The site on this GAF domain-containing protein from the Terrabacteria group poses a problem of mixed chemistry: nonpolar side chains lie among acids, arginines and exposed backbone, so a binder must cover the former while leaving the polar groups with partners. The binder is an antibody Fv. All structures are predicted, and every reported effect comes from computation rather than measurement.

Target sequence: MYEDFPRGATRAAHYSRFLELIRAYMDRDLPAIANLANFAALVAECFDDINWAGFYLFDGVKLTLGPFQGKPACTTITLDRGVCGRAATLQETVVVPDVRRFPGHIACDEASRSEIVVPLVVKGTLFGVLDVDSASLARFGEAERETLEAAAQVFIDIDPSL

Starting Fv: VH: QVQLQQSGPELVKPGASVKISCKASGYTDDYLVISWVKQRPGEGPEWIGRIELYDGRTSSTGKFKDKATLTADKSSNTAYIHLSSLTSEDSAVYFCARFELGPLGDYWGQGTTLTVSS VL: DIQMTQSPASLSASVGEAVTITCRLSENVYNFLAWYQQKQGKSPQLLVYRASNLAEGVPSRFSGSGSGTQFSLKINSLQPEDFGTYYCQHTFGKILTFGGGTKLEIK

Predicted structure:
Amino acid sequence: MYEDFPRGATRAAHYSRFLELIRAYMDRDLPAIANLANFAALVAECFDDINWAGFYLFDGVKLTLGPFQGKPACTTITLDRGVCGRAATLQETVVVPDVRRFPGHIACDEASRSEIVVPLVVKGTLFGVLDVDSASLARFGEAERETLEAAAQVFIDIDPSL
Amino acid sequence: QVQLQQSGPELVKPGASVKISCKASGYTDDYLVISWVKQRPGEGPEWIGRIELYDGRTSSTGKFKDKATLTADKSSNTAYIHLSSLTSEDSAVYFCARFELGPLGDYWGQGTTLTVSS
Amino acid sequence: DIQMTQSPASLSASVGEAVTITCRLSENVYNFLAWYQQKQGKSPQLLVYRASNLAEGVPSRFSGSGSGTQFSLKINSLQPEDFGTYYCQHTFGKILTFGGGTKLEIK
Repeated sequence: MYEDFPRGATRAAHYSRFLELIRAYMDRDLPAIANLANFAALVAECFDDINWAGFYLFDGVKLTLGPFQGKPACTTITLDRGVCGRAATLQETVVVPDVRRFPGHIACDEASRSEIVVPLVVKGTLFGVLDVDSASLARFGEAERETLEAAAQVFIDIDPSL
Repeated sequence: QVQLQQSGPELVKPGASVKISCKASGYTDDYLVISWVKQRPGEGPEWIGRIELYDGRTSSTGKFKDKATLTADKSSNTAYIHLSSLTSEDSAVYFCARFELGPLGDYWGQGTTLTVSS
Repeated sequence: DIQMTQSPASLSASVGEAVTITCRLSENVYNFLAWYQQKQGKSPQLLVYRASNLAEGVPSRFSGSGSGTQFSLKINSLQPEDFGTYYCQHTFGKILTFGGGTKLEIK
């Protein structure tokens, strides 16, 4: 099922393959944590120039660190702080070209310079967020946003009892 | 310090369209979400929708889906609401606002009065 | 959409009295509820954010409480400048909603 990407492939080719792999790996018969662990691994494999990819899961009060790829990160995030908190409360994707210019940014990794956060909403209820960081400015544009939102929707659609 | 400055009052005929602007100034970050709120005389405020100025993404209520289009010009930090097919029911004060979830504050424009009259 | 019921719709009270305004919601918004005061001819002004925190410059006679689906704004010892209309607003999710308002008049 999993295969290495072709050498020299474009970002568009990587994102296309990523969506194929997400559809293949997201399994309604597996627990959410297993699916999210593979999801994070596929983001890290298929997106160049990122330094962190992972999830924060909502417990009804705050976001707590879930499966991820990268360096150790903040363990908890309150909904009133950071890019993750903003995406969770708005229930919309937030794209930040320069985290140092984002009001209330939480610097979990000083190397991160840009960030995208995609909320995971299941039947109107916040489940958590997908968080992807890069050490480059403005790493995440419309192609990345659309790709990550589509992948998040594949996960959301597999299990009504998440 | 932070200011939202709206365009001036509009008097228009039924069936016309209008575009109201909201220019944000007095802040140092580039990530701004602007909401639009309608308020008819004697009624409460009604949230129309919001736009992220950085990437132009919008969210709005279904009631305003075919009435209002939200756009932005990131280079001038200006948000716009375009109202189409105007009727007398669209006569209201339209506010832009920045709603913050916490101590960062809450900022409102001065309001733009729209009068739809024959 | 989250349904909001604000009560009472109108209220008459004397200077020095205490009043309480309530807001009930059809769905849990945790503590993401704000209270606004609006004077005639002016934009709404934030009083309370995240259910219970006073905005900068708001007098301590105002207090907010509640969580989940039921919230209150209390004004102790009303002053002449407290007349106007009060609104609750939830700020959780894609769609924000204002309550129907409470008009506070002097007796």

Numbering is sequential along each chain. Binder residues carry VH or VL, and unprefixed residues belong to the target. The starting Fv is the initial running best.

The first candidate, VH R98→K, replaces a CDR-H3 arginine that only grazes P103. Predicted binding with this mutation worsens. No reliable pose emerges, and so marginal a contact does not explain the loss.

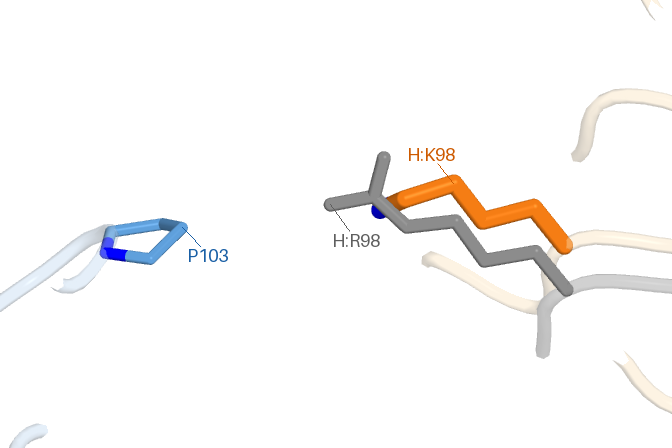
VH R98→K beside P103, with the old side chain gray, the new one orange and target residues blue. In every panel, a dashed line is a polar contact in that particular model; a bond that most other predictions lack is treated as absent in the text.

In VH E52→Q/VH L101→D/VL F32→W, the original glutamate has no stable contact, the leucine rests on T89, and the phenylalanine covers L79 and T89. Once these mutations are introduced, the Fv becomes a much tighter binder in the prediction, and all three are carried forward. VH Q52 lies against L90 and hydrogen-bonds to the T93 backbone, VL W32 extends to D80, and VH D101 has no lasting partner. VH Y31 also gains a backbone hydrogen bond to R86. The neutral amide and broader ring plausibly help, but their contributions cannot be separated.

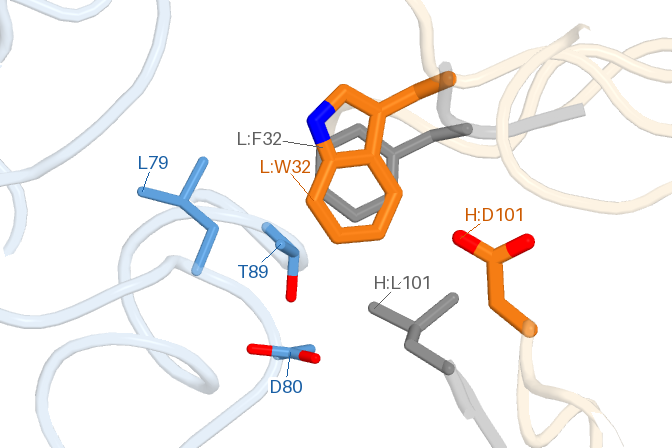
VL F32→W/VH L101→D with L79, D80 and T89.

VH R57→E/VL F92→V removes an arginine that forms salt bridges with E92 and E149, despite lying near R145, and a ring that contacts F58, L79 and L126. Under these mutations, computed affinity goes down sharply. The complex has no dependable pose. Placing an acid between two glutamates and shrinking a hydrophobic contact could each contribute.

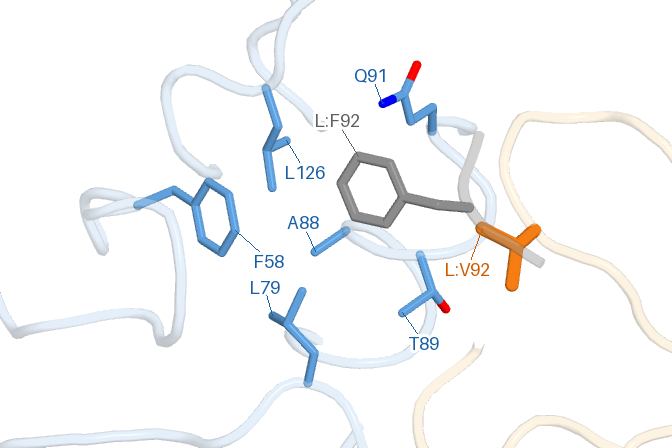
VL F92→V with F58, L79, A88, T89, Q91 and L126.

VH D30→N/VH S59→G alters residues that only brush R101 and E92, respectively. Introducing the pair greatly lowers predicted affinity. The Fv cannot be placed with confidence, a larger effect than these faint contacts explain.

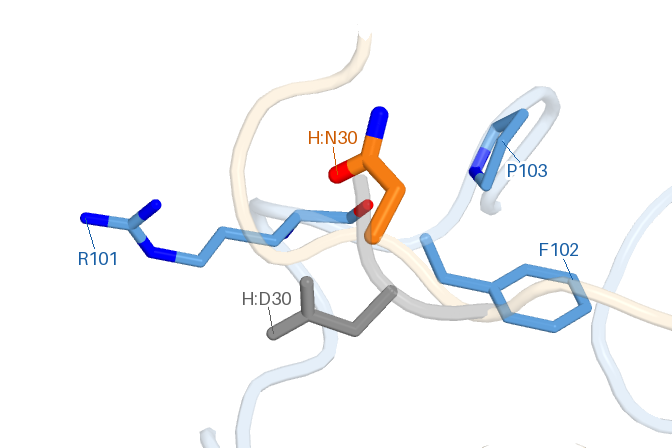
VH D30→N near R101, F102 and P103.

VH R50→G/VH S59→R changes the same serine along with an arginine that lies against L90 and hydrogen-bonds to its backbone. Modelled binding worsens greatly, leaving no reliable pose. Glycine cannot supply that side-chain bond, and an arginine at VH position 59 may be crowded or poorly placed to substitute.

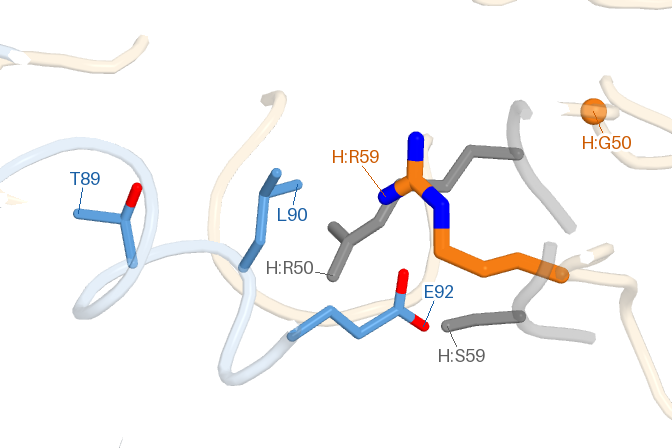
VH S59→R/VH R50→G with T89, L90 and E92.

VH Y31→A/VH R57→D again replaces the arginine that pairs with E92 and E149. It also removes a tyrosine that contacts V96, P97, R101, F102 and P103 and hydrogen-bonds to the D98 backbone. Once both are introduced, the Fv is expected to be a far weaker binder. Its placement is uncertain, and lost aromatic packing and charge repulsion are both plausible causes.

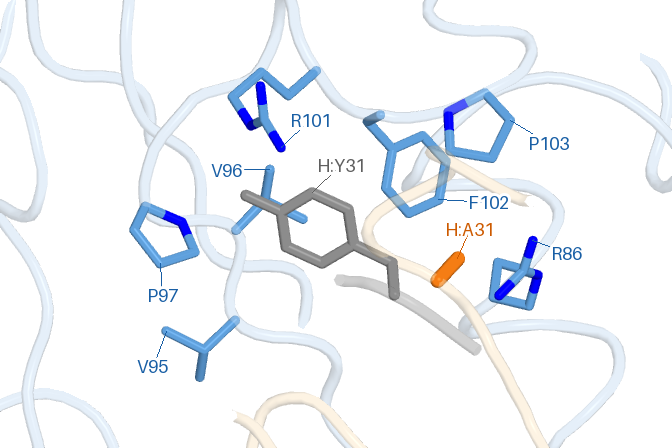
VH Y31→A, laid onto the earlier design's pose, with R86, V95, V96, P97 and R101 to P103.

In VH Y54→R/VL K94→L, the tyrosine sits on P97, while the lysine runs along Q91 and E92 and forms a salt bridge with the latter. Under this pair, predicted affinity goes down steeply. No trustworthy pose results. Arginine probably suits the nonpolar proline less well than a ring does, and leucine cannot pair with an acid.

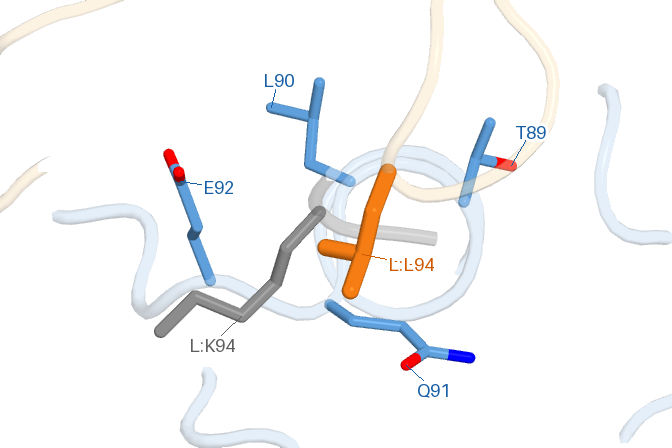
VL K94→L with T89, L90, Q91 and E92.

VH Y54→F removes only the hydroxyl from the ring on P97. Introducing it lowers computed affinity by a large margin. The phenylalanine contacts V95 instead, and VH Y31 loses its contact with P103. The ring may be poorly seated in this background, although these small shifts hardly account for the size of the effect.

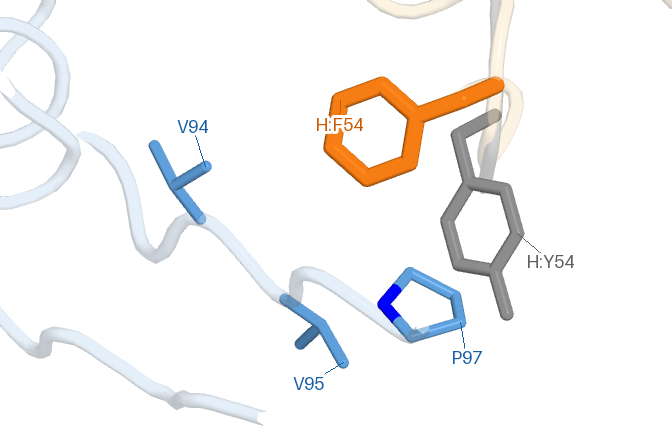
VH Y54→F with V94, V95 and P97.

VH D101→F replaces a CDR-H3 aspartate that has no stable partner. Predicted binding holds, and the running best is unchanged. The phenylalanine finds no partner either, while VH Y31 loses P103 and VL W32 loses T89. A ring apparently offers little when it does not reach the target.

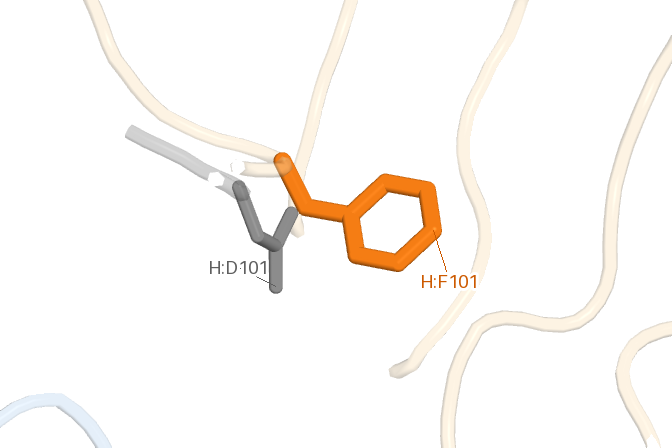
VH D101→F, with no target residue close enough to be drawn.

VH S59→V/VL Y30→W/VL F92→V changes the serine near E92, a tyrosine on F58 and G60, and the phenylalanine on F58, L79 and L126. With these introduced, the Fv becomes a much weaker binder in the model. The pose shifts: VL W30 lies on L79, D80 and T89, while VL V92 only skims T89 and VH V59 stays marginal. Both aromatic contacts with F58 are gone, which may outweigh a new salt bridge from VH D101 to R86.

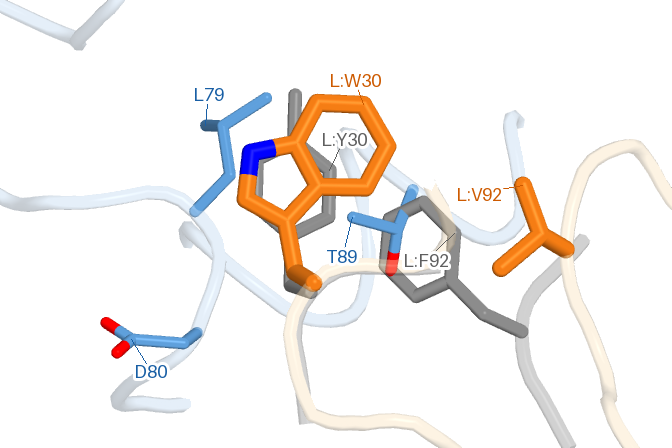
VL Y30→W/VL F92→V with L79, D80 and T89, the old binder laid onto the new pose.

VH D30→W/VH Y54→F replaces the aspartate that brushes R101 and the tyrosine on P97. Under this combination, predicted affinity goes up, and the candidate becomes the running best. VH W30 lies against R101, and VH F54 stays on P97. CDR-H3 also engages, with VH D101 forming a salt bridge to R86 and VH P103 meeting the target's P103 and G104. Because VH Y54→F alone is unfavorable, the tryptophan appears to make the difference, perhaps through the cation–π interaction that an indole can offer arginine.

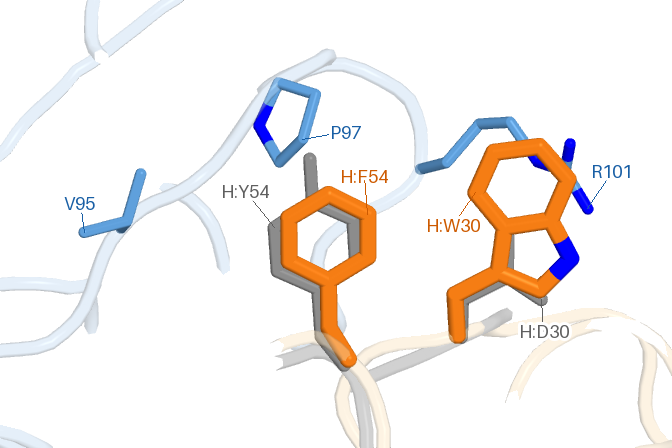
VH Y54→F/VH D30→W with V95, P97 and R101.

VH D101→F is tested again, now replacing an aspartate paired with R86. Introducing it raises modelled affinity, and it is carried forward. The ring packs against D80, R81, G85 and R86, although VH Y31 loses its backbone hydrogen bond to R86. With CDR-H3 now engaged, broad packing seems to be worth more than an exposed salt bridge, which would explain why the same mutation is neutral in the earlier background.

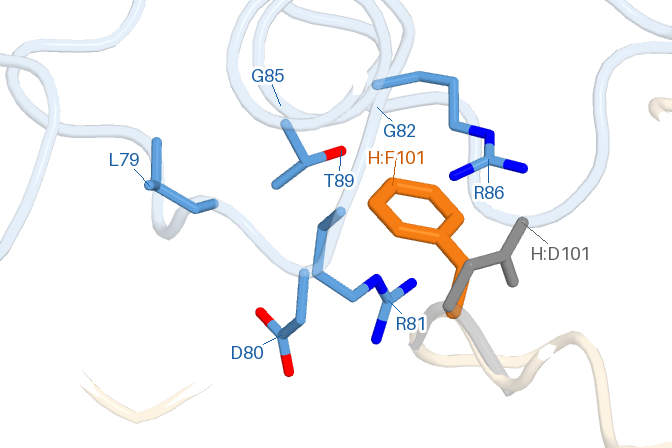
VH D101→F with L79, D80, R81, G82, G85, R86 and T89.

VH F101→I exchanges that ring on D80, R81, G85 and R86 for a branched aliphatic side chain. Predicted binding worsens greatly, and no reliable pose remains. Hydrophobicity alone appears insufficient, as isoleucine may lack the reach and flat face to lie over G85.

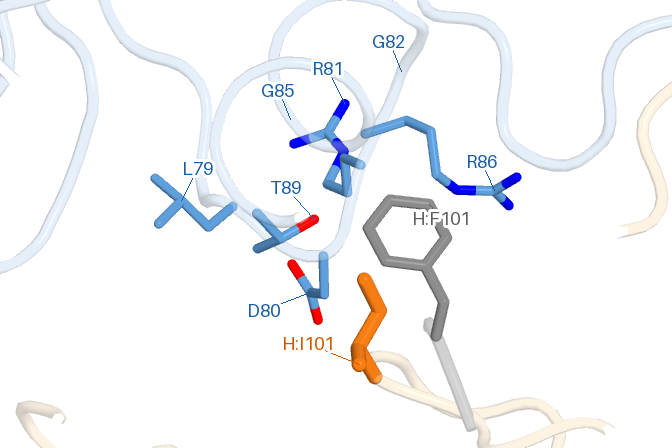
VH F101→I with L79, D80, R81, G82, G85, R86 and T89.

VH R57→H replaces the arginine that bridges E92 and E149 near the like-charged R145. Once it is introduced, the Fv is predicted to be neither a tighter nor a weaker binder, so the running best stands. The histidine lies against R145 and hydrogen-bonds to it and to E142. VH D55 pairs with R145, and VH R50 takes over the E92 salt bridge that VL K94 loses. This rearranged network appears to compensate, suggesting that arginine is not essential here.

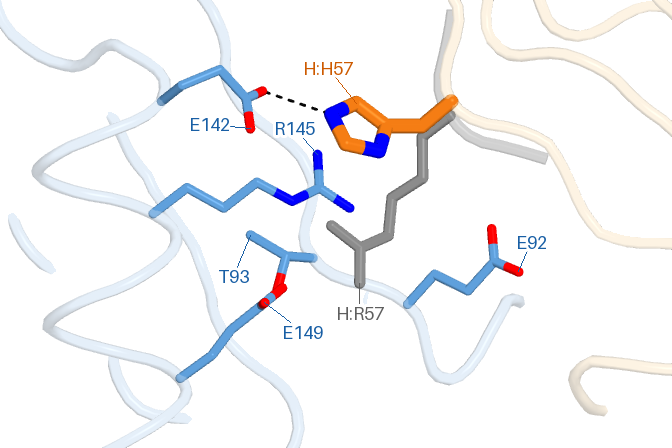
VH R57→H with E92, T93, E142, R145 and E149.

The best design overall carries VH D30→W/VH E52→Q/VH Y54→F/VH L101→F/VL F32→W. Its interface is modelled with confidence, and its predicted binding is far stronger than that of the starting Fv.

Final Fv: VH: QVQLQQSGPELVKPGASVKISCKASGYTDWYLVISWVKQRPGEGPEWIGRIQLFDGRTSSTGKFKDKATLTADKSSNTAYIHLSSLTSEDSAVYFCARFEFGPLGDYWGQGTTLTVSS VL: DIQMTQSPASLSASVGEAVTITCRLSENVYNWLAWYQQKQGKSPQLLVYRASNLAEGVPSRFSGSGSGTQFSLKINSLQPEDFGTYYCQHTFGKILTFGGGTKLEIK

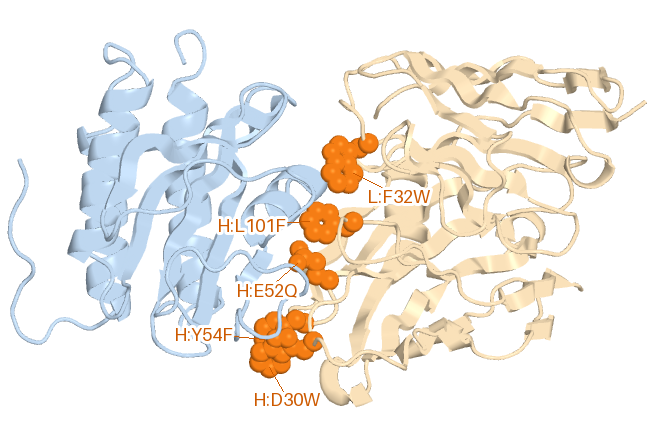
The whole final complex, with the target pale blue, the binder pale orange and side chains that differ from the start as orange spheres.

The predictions favor aromatic side chains around a polar network. Tryptophan at VH position 30 covers R101, VH Y31 meets F102, and VH F54 sits on P97, though that phenylalanine is favorable only alongside the tryptophan. Phenylalanine at VH position 101 covers D80, R81, G85 and R86 once CDR-H3 is engaged. VL Y30, VL W32 and VL F92 together cover F58, L79, T89 and L126.

The polar network pairs the T89, L90 and T93 backbone with VL G93, VL K94, VH R50 and VH Q52. The target's acids take basic partners: VL R50 for D80, VL K94 for E92, and VH R57 for E92 and E149, with histidine tolerated at that last position. On their own, lysine at VH position 98 and isoleucine at VH position 101 are disfavored. Acids at VH position 57, small replacements for VH Y31 or VL F92, and loss of VH R50 or VL K94 also appear best avoided, although that evidence comes only from combined mutations.